# Nanobody substitutions against a SnoaL-like protein

The nanobody covers a largely hydrophobic surface on a SnoaL-like domain-containing protein from leotiomyceta. A helical stretch presents methionine, isoleucine and tryptophan side chains, with charged residues at its edges, and neighbouring loops and strands complete the site.

Target sequence: MALTDAILRAEVEKLYNSLQDQPQHSAEQAITVKRIIELHLVAFKYYDFERTKLLVDPNYKQHSIFVGDGRESLIDMAKIMEKWAESKWTEPGKPHIKMNIKRILVDGPYVVVQHHSQRWEGDIGNHVIDIYRVKDEKFTEHWESVMDVVPESELKHENGQF

Starting nanobody: QVQLQESGGGLVQAGGSLRLSCKASGIDISYFDMTWYRQAPGKERELVALIRTNGNTKTVDSVKGRFTISRDNVQNTVYLEMNNLKPEDTAVYYCNALFRPFNFDYWGQGTQVTVSS

The predicted pose of the binder on its target:
Amino acid sequence: MALTDAILRAEVEKLYNSLQDQPQHSAEQAITVKRIIELHLVAFKYYDFERTKLLVDPNYKQHSIFVGDGRESLIDMAKIMEKWAESKWTEPGKPHIKMNIKRILVDGPYVVVQHHSQRWEGDIGNHVIDIYRVKDEKFTEHWESVMDVVPESELKHENGQF
Amino acid sequence: QVQLQESGGGLVQAGGSLRLSCKASGIDISYFDMTWYRQAPGKERELVALIRTNGNTKTVDSVKGRFTISRDNVQNTVYLEMNNLKPEDTAVYYCNALFRPFNFDYWGQGTQVTVSS
């Protein structure tokens, strides 16, 4: 069934309320936190590119080494990820790469998202830090750092990697 | 379904030439770094040559000047031109397509290259 505004809002609220180890956010900051959650859902879970366009500036400035500039490059990447997910996930519903958000921080125009991403079933995954710039209620710029998650036996401590 | 189909392998005498092709379906290779690997019997798979999305190439020293990688994004195909072939080039050659933004890849089934003296 198609994604509706009600379904989307309910899922955003569920994810927002599931966040742990978060700073106290003002009402204005909470709106921004919910907006970046919404972007992750519409772009990379539901692949709803019309809703994605409402959140992302057409001239989206990309700093990831491997992704092209502009909003259309973000959408092209999401389409490639959708195709990949179709080949790797057998779960019911819309196949998608899992992005388990751990923390979202907001400071001024910047939003920082820490997540554990998994590209296939059983993937140990990646530790990703994303930084976004927000201007005029749209995401206009993006930076990232990506690191492999390692087996827990390789850790020098018992605190996990997130 | 995504497939990488290698072709162009076979038996050739030392000093000869072959052109390998890797035709992709189900993906648009313009978004992928494309790599040829090879694996000789009893040895580990090794990188031979790569071509990035921007067209930049890299080849390993053992084949530099003899092998050339190229891509045709319109035909969705990557090539490996192999000249002055040597018996040590004998291996199964594999095509790999890497999506760098999320570091996932696709592999072909391989094509055998045999270089006789």

Residues are numbered sequentially along each chain, without an antibody numbering scheme. Every structure and outcome here is computed, and none comes from a measurement.

At the start, the binder's CDR1 loop rests Y31 and F32 on the target helix. Its CDR3 loop supplies most other contacts, through F99 to F104 and Y106, while framework residue V2 touches target K83. Each variant is made from the current lead, initially this starting design, and compared with it.

1. The first variant combines F to G at position 32 with P to S at position 101. Binder F32 rests against target I80, and binder P101 sits among target F66, V67 and M77. Predicted affinity falls sharply, and the starting design stays. No reliable binding arrangement emerges. Both substitutions remove nonpolar surface and add backbone freedom, so either could be responsible.

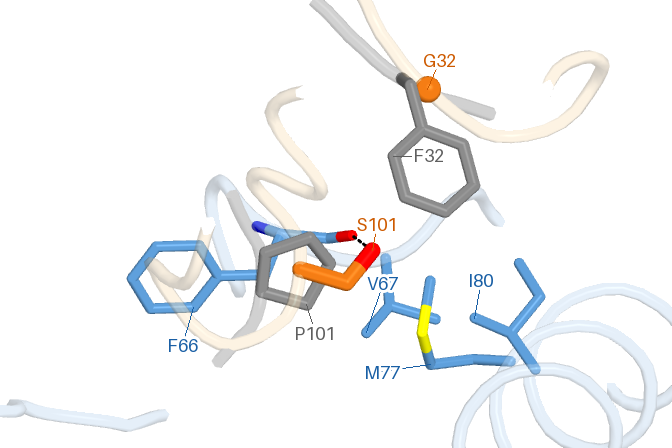
Substitutions F to G at position 32 and P to S at position 101, with old side chains gray, new ones orange, and target F66, V67, M77 and I80 blue. The close-ups each come from a single predicted structure, whose polar contacts are dashed; the text counts only contacts that most of the models share.

2. Next come F to V at position 102 and D to Y at position 105, both in CDR3. Binder F102 contacts target M77, M81 and M99, and its backbone hydrogen-bonds to target R119; binder D105 only grazes target W84. Predicted binding is essentially unchanged, and neither substitution is kept. The valine touches target M81 and R119, the tyrosine remains peripheral, and binder F104 gains contact with target I97. Position 102 appears to tolerate losing its ring.

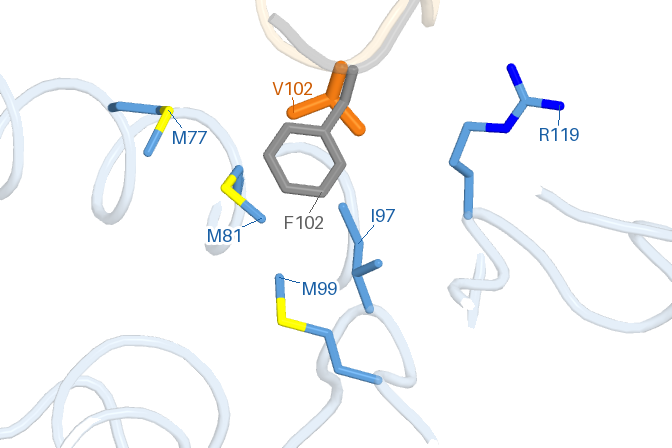
F to V at position 102, with target M77, M81, I97, M99 and R119.

3. This variant changes R to E at position 100, where the CDR3 arginine lies against target F66. The substitution is predicted to impair binding severely and is dropped. The binder can no longer be placed with confidence. Arginine's flat, positive end suits an aromatic ring, an interaction that the shorter, negative glutamate probably cannot replace.

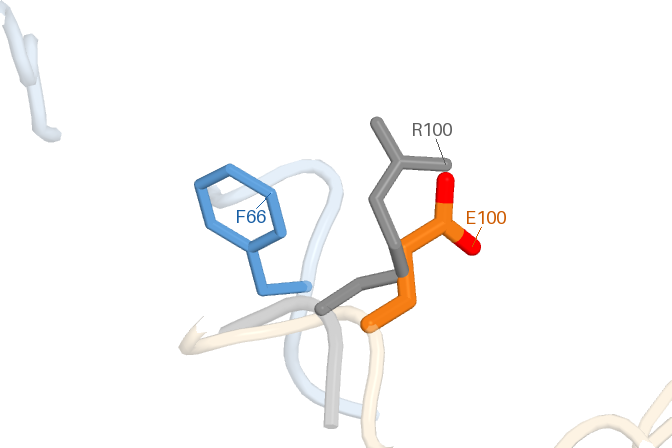
R to E at position 100, beside target F66.

4. In CDR1, F to M at position 32 replaces a ring that touches target I80. The result is a much poorer predicted binder, so phenylalanine stays. There is no dependable model of the new contacts. Since methionine is also nonpolar, the ring's shape or rigidity may matter beyond its hydrophobicity.

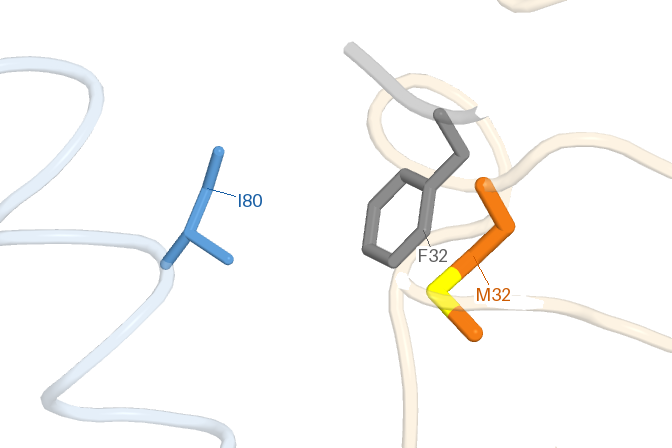
F to M at position 32, beside target I80.

5. Earlier in CDR1, G to Q at position 26 adds a side chain where glycine scarcely reaches target K83. Predicted affinity rises, and this variant becomes the current lead. The glutamine hydrogen-bonds to that lysine. Its amide oxygen is a good acceptor, and the gain plausibly comes from engaging this polar edge of the target helix.

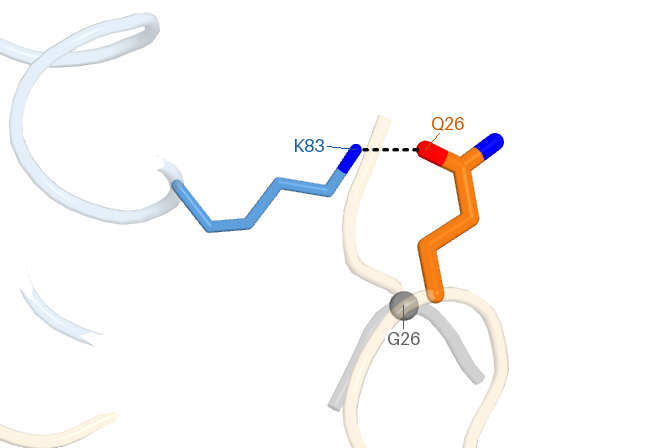
G to Q at position 26, beside target K83.

6. Two CDR3 neighbours change together: R to W at position 100 and P to V at position 101. Both original residues touch target F66, and the proline also meets target V67 and M77. Predicted binding is far weaker, and the pair is discarded. The modelled complex is too uncertain to interpret. Lost charge, added bulk or a less constrained loop could each contribute.

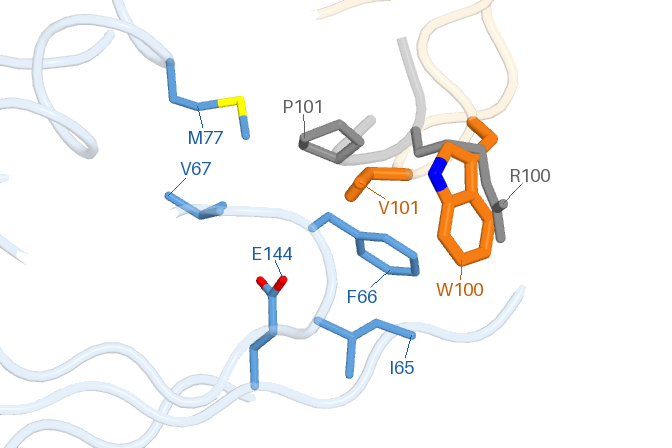
R to W at position 100 and P to V at position 101, with target I65, F66, V67, M77 and E144.

7. This variant pairs Y to F at position 31 with F to M at position 102. Binder Y31 lies against target D76 and I80 and hydrogen-bonds to the aspartate; binder F102 contacts target M77, M81 and M99. The pair is expected to enhance affinity, and both substitutions join Q26 in the current lead. Binder F31 keeps the packing without the hydrogen bond, while binder M102 meets target M81 and I97. Flexible methionine may fit this hydrophobic patch more comfortably, but neither substitution can be credited separately.

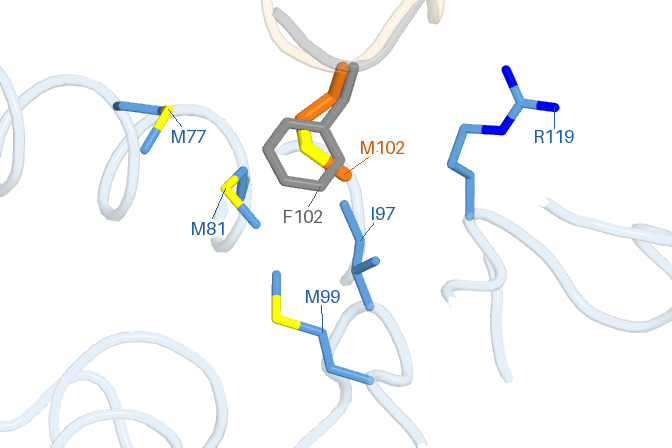
F to M at position 102, with target M77, M81, I97, M99 and R119.

8. Here R to G at position 100 accompanies F to Y at position 104. The arginine touches target F66, and the phenylalanine nestles among target I80, W84 and I97. Predicted affinity falls steeply, leaving the current lead in place. No trustworthy placement of the binder results. Removing the arginine side chain and bringing a hydroxyl into nonpolar surroundings are both plausible costs.

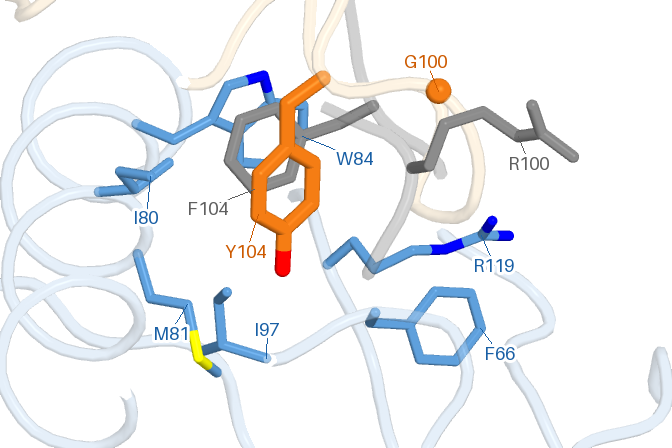
R to G at position 100 and F to Y at position 104, with target F66, I80, M81, W84 and I97.

9. The next substitution is N to R at position 103, a CDR3 residue whose backbone hydrogen-bonds to target R119. It is predicted to improve binding and is carried forward. The arginine retains that bond, lies against target V146, hydrogen-bonds to the valine's backbone and forms a salt bridge with target D148. Binder P101 loses contact with target M77. The long, positive side chain reaches a strand that asparagine did not engage, which probably outweighs the loss.

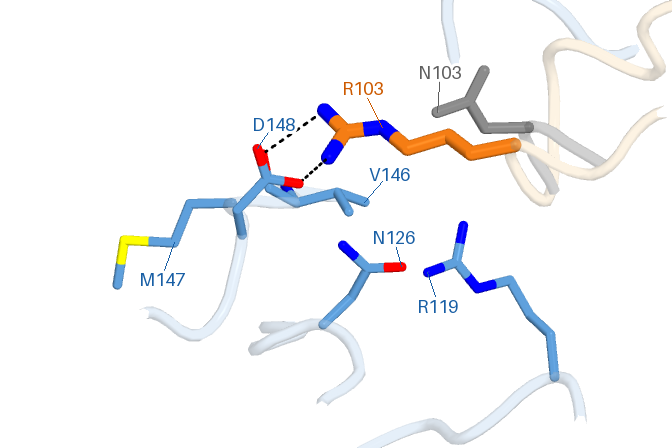
N to R at position 103, with target R119, N126, V146, M147 and D148.

10. Both loops change, with F to I at position 32 and R to I at position 100. The original residues touch target I80 and F66, respectively. This is a far poorer predicted binder and is set aside. Its position on the target is uncertain. Branched isoleucine may be a poor stand-in for either flat group, though the two effects cannot be separated.

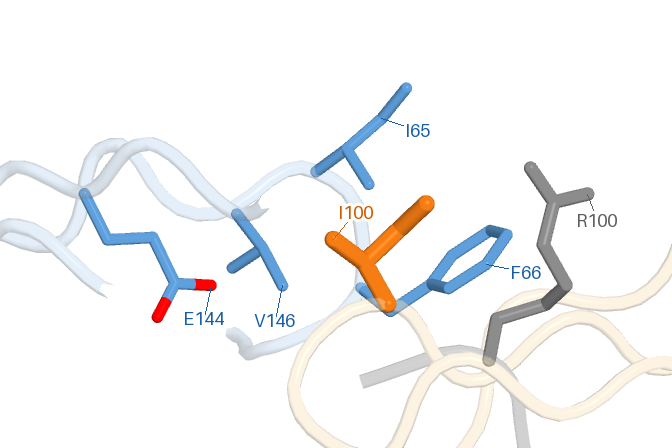
R to I at position 100, with target I65, F66, E144 and V146.

11. A single substitution, P to L at position 101, replaces the proline that now touches target F66 and V67. It is expected to reduce affinity greatly, so proline is retained. Leucine keeps both contacts and adds target M77, so the contacts alone do not explain the result. Proline's restricted backbone may hold CDR3 in a suitable shape.

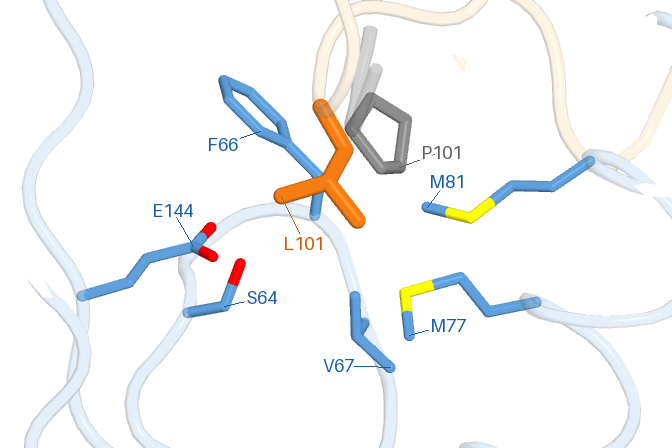
P to L at position 101, with target F66, V67, M77 and M81.

12. Now R to W at position 100 appears alone, exchanging the arginine against target F66 for a large aromatic residue. Predicted binding is much weaker, and the current lead stands. Tryptophan still lies against target F66, so contact by itself seems insufficient. Arginine's charge, or its particular reach and shape, may be what this position needs.

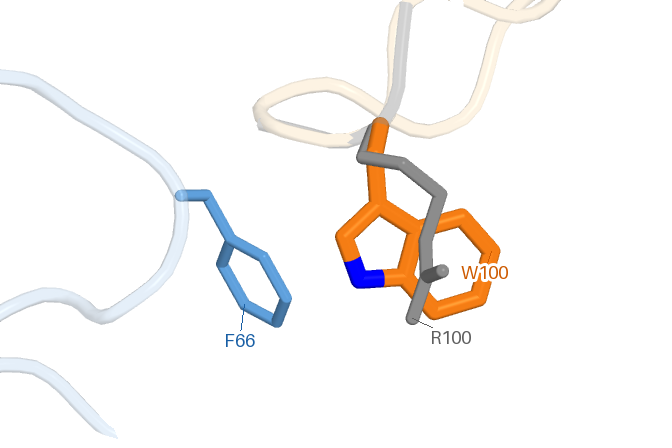
R to W at position 100, beside target F66.

13. This variant combines P to F at position 101 with R to L at position 103. The proline touches target F66 and V67, and the arginine engages target R119, V146 and D148. Together they are predicted to impair binding greatly, and neither substitution is kept. Phenylalanine adds contacts with target M77, M81 and E144, while leucine retains only the backbone bond to target R119. Lost polar interactions, altered loop geometry or both probably outweigh the extra packing.

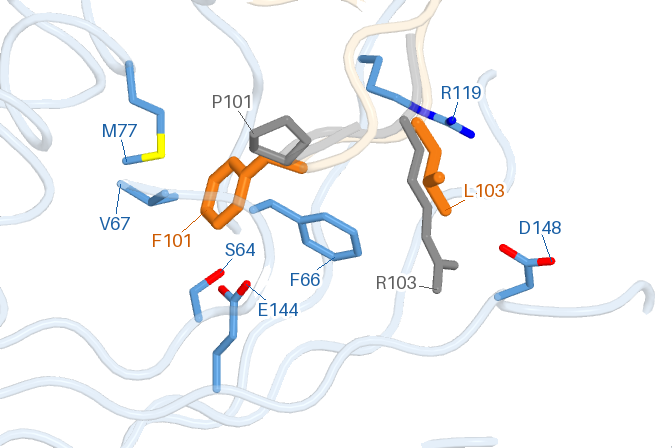
P to F at position 101 and R to L at position 103, with target F66, V67, M77, R119, E144 and D148.

14. On its own, R to G at position 100 removes the side chain resting on target F66. Predicted affinity falls, and arginine stays. Glycine hardly reaches the ring, but binder P101 gains contact with target M77, and binder M102 with target M99. This repacking may partly compensate, which could explain why the penalty is smaller than with glutamate or tryptophan.

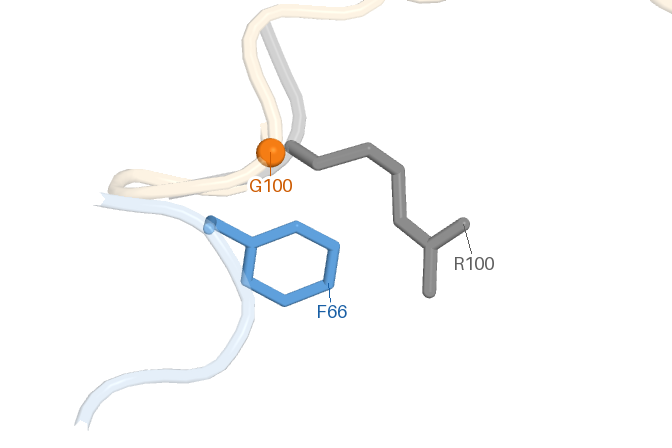
R to G at position 100, beside target F66.

15. The substitution F to Y at position 104 adds a hydroxyl to a ring surrounded by target I80, M81, W84 and I97. The variant is a much poorer predicted binder and is not adopted. Its contacts cannot be assigned reliably. The hydroxyl may crowd this hydrophobic pocket, or be buried there without a hydrogen-bond partner.

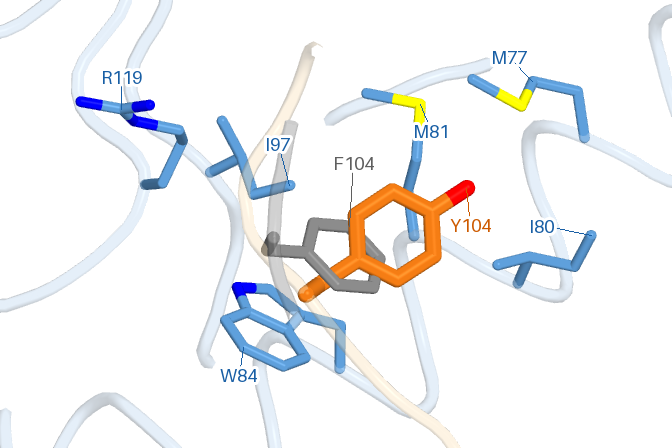
F to Y at position 104, with target M77, I80, M81, W84, I97 and R119.

The best design overall is variant 9, which carries G to Q at position 26, Y to F at position 31, F to M at position 102 and N to R at position 103. Its predicted binding is far stronger than that of the starting design, and its interface is modelled with confidence.

Final nanobody: QVQLQESGGGLVQAGGSLRLSCKASQIDISFFDMTWYRQAPGKERELVALIRTNGNTKTVDSVKGRFTISRDNVQNTVYLEMNNLKPEDTAVYYCNALFRPMRFDYWGQGTQVTVSS

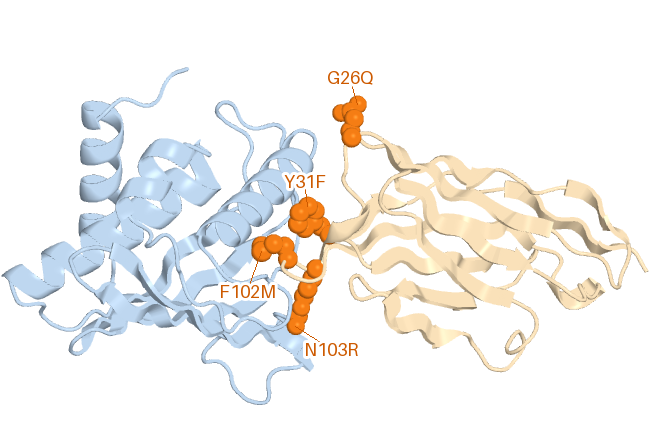
The whole final complex, with the target pale blue, the binder pale orange, and side chains that differ from the start as orange spheres.

The predictions favor a hydrophobic centre with polar contacts at its edges. Binder F31, F32, F99, M102, F104 and Y106 cover the patch formed by target M77, I80, M81, W84 and I97. Phenylalanine is preferred at binder positions 32 and 104, whereas position 102 accepts a nonaromatic hydrophobic residue; the benefit of M102 is seen only together with F31. Against the target loop at F66 and V67, the favored binder pair is R100 and P101. At the edges, binder Q26 offers a hydrogen bond to target K83, and the long, positive binder R103 reaches target V146 and D148.

The predictions argue against replacing binder R100, exchanging P101 for a larger hydrophobic residue, removing the ring at position 32 or adding a hydroxyl at position 104. On this surface, extra contacts do not guarantee higher predicted affinity, and the favored designs keep those four residues while adding well-matched polar partners around them.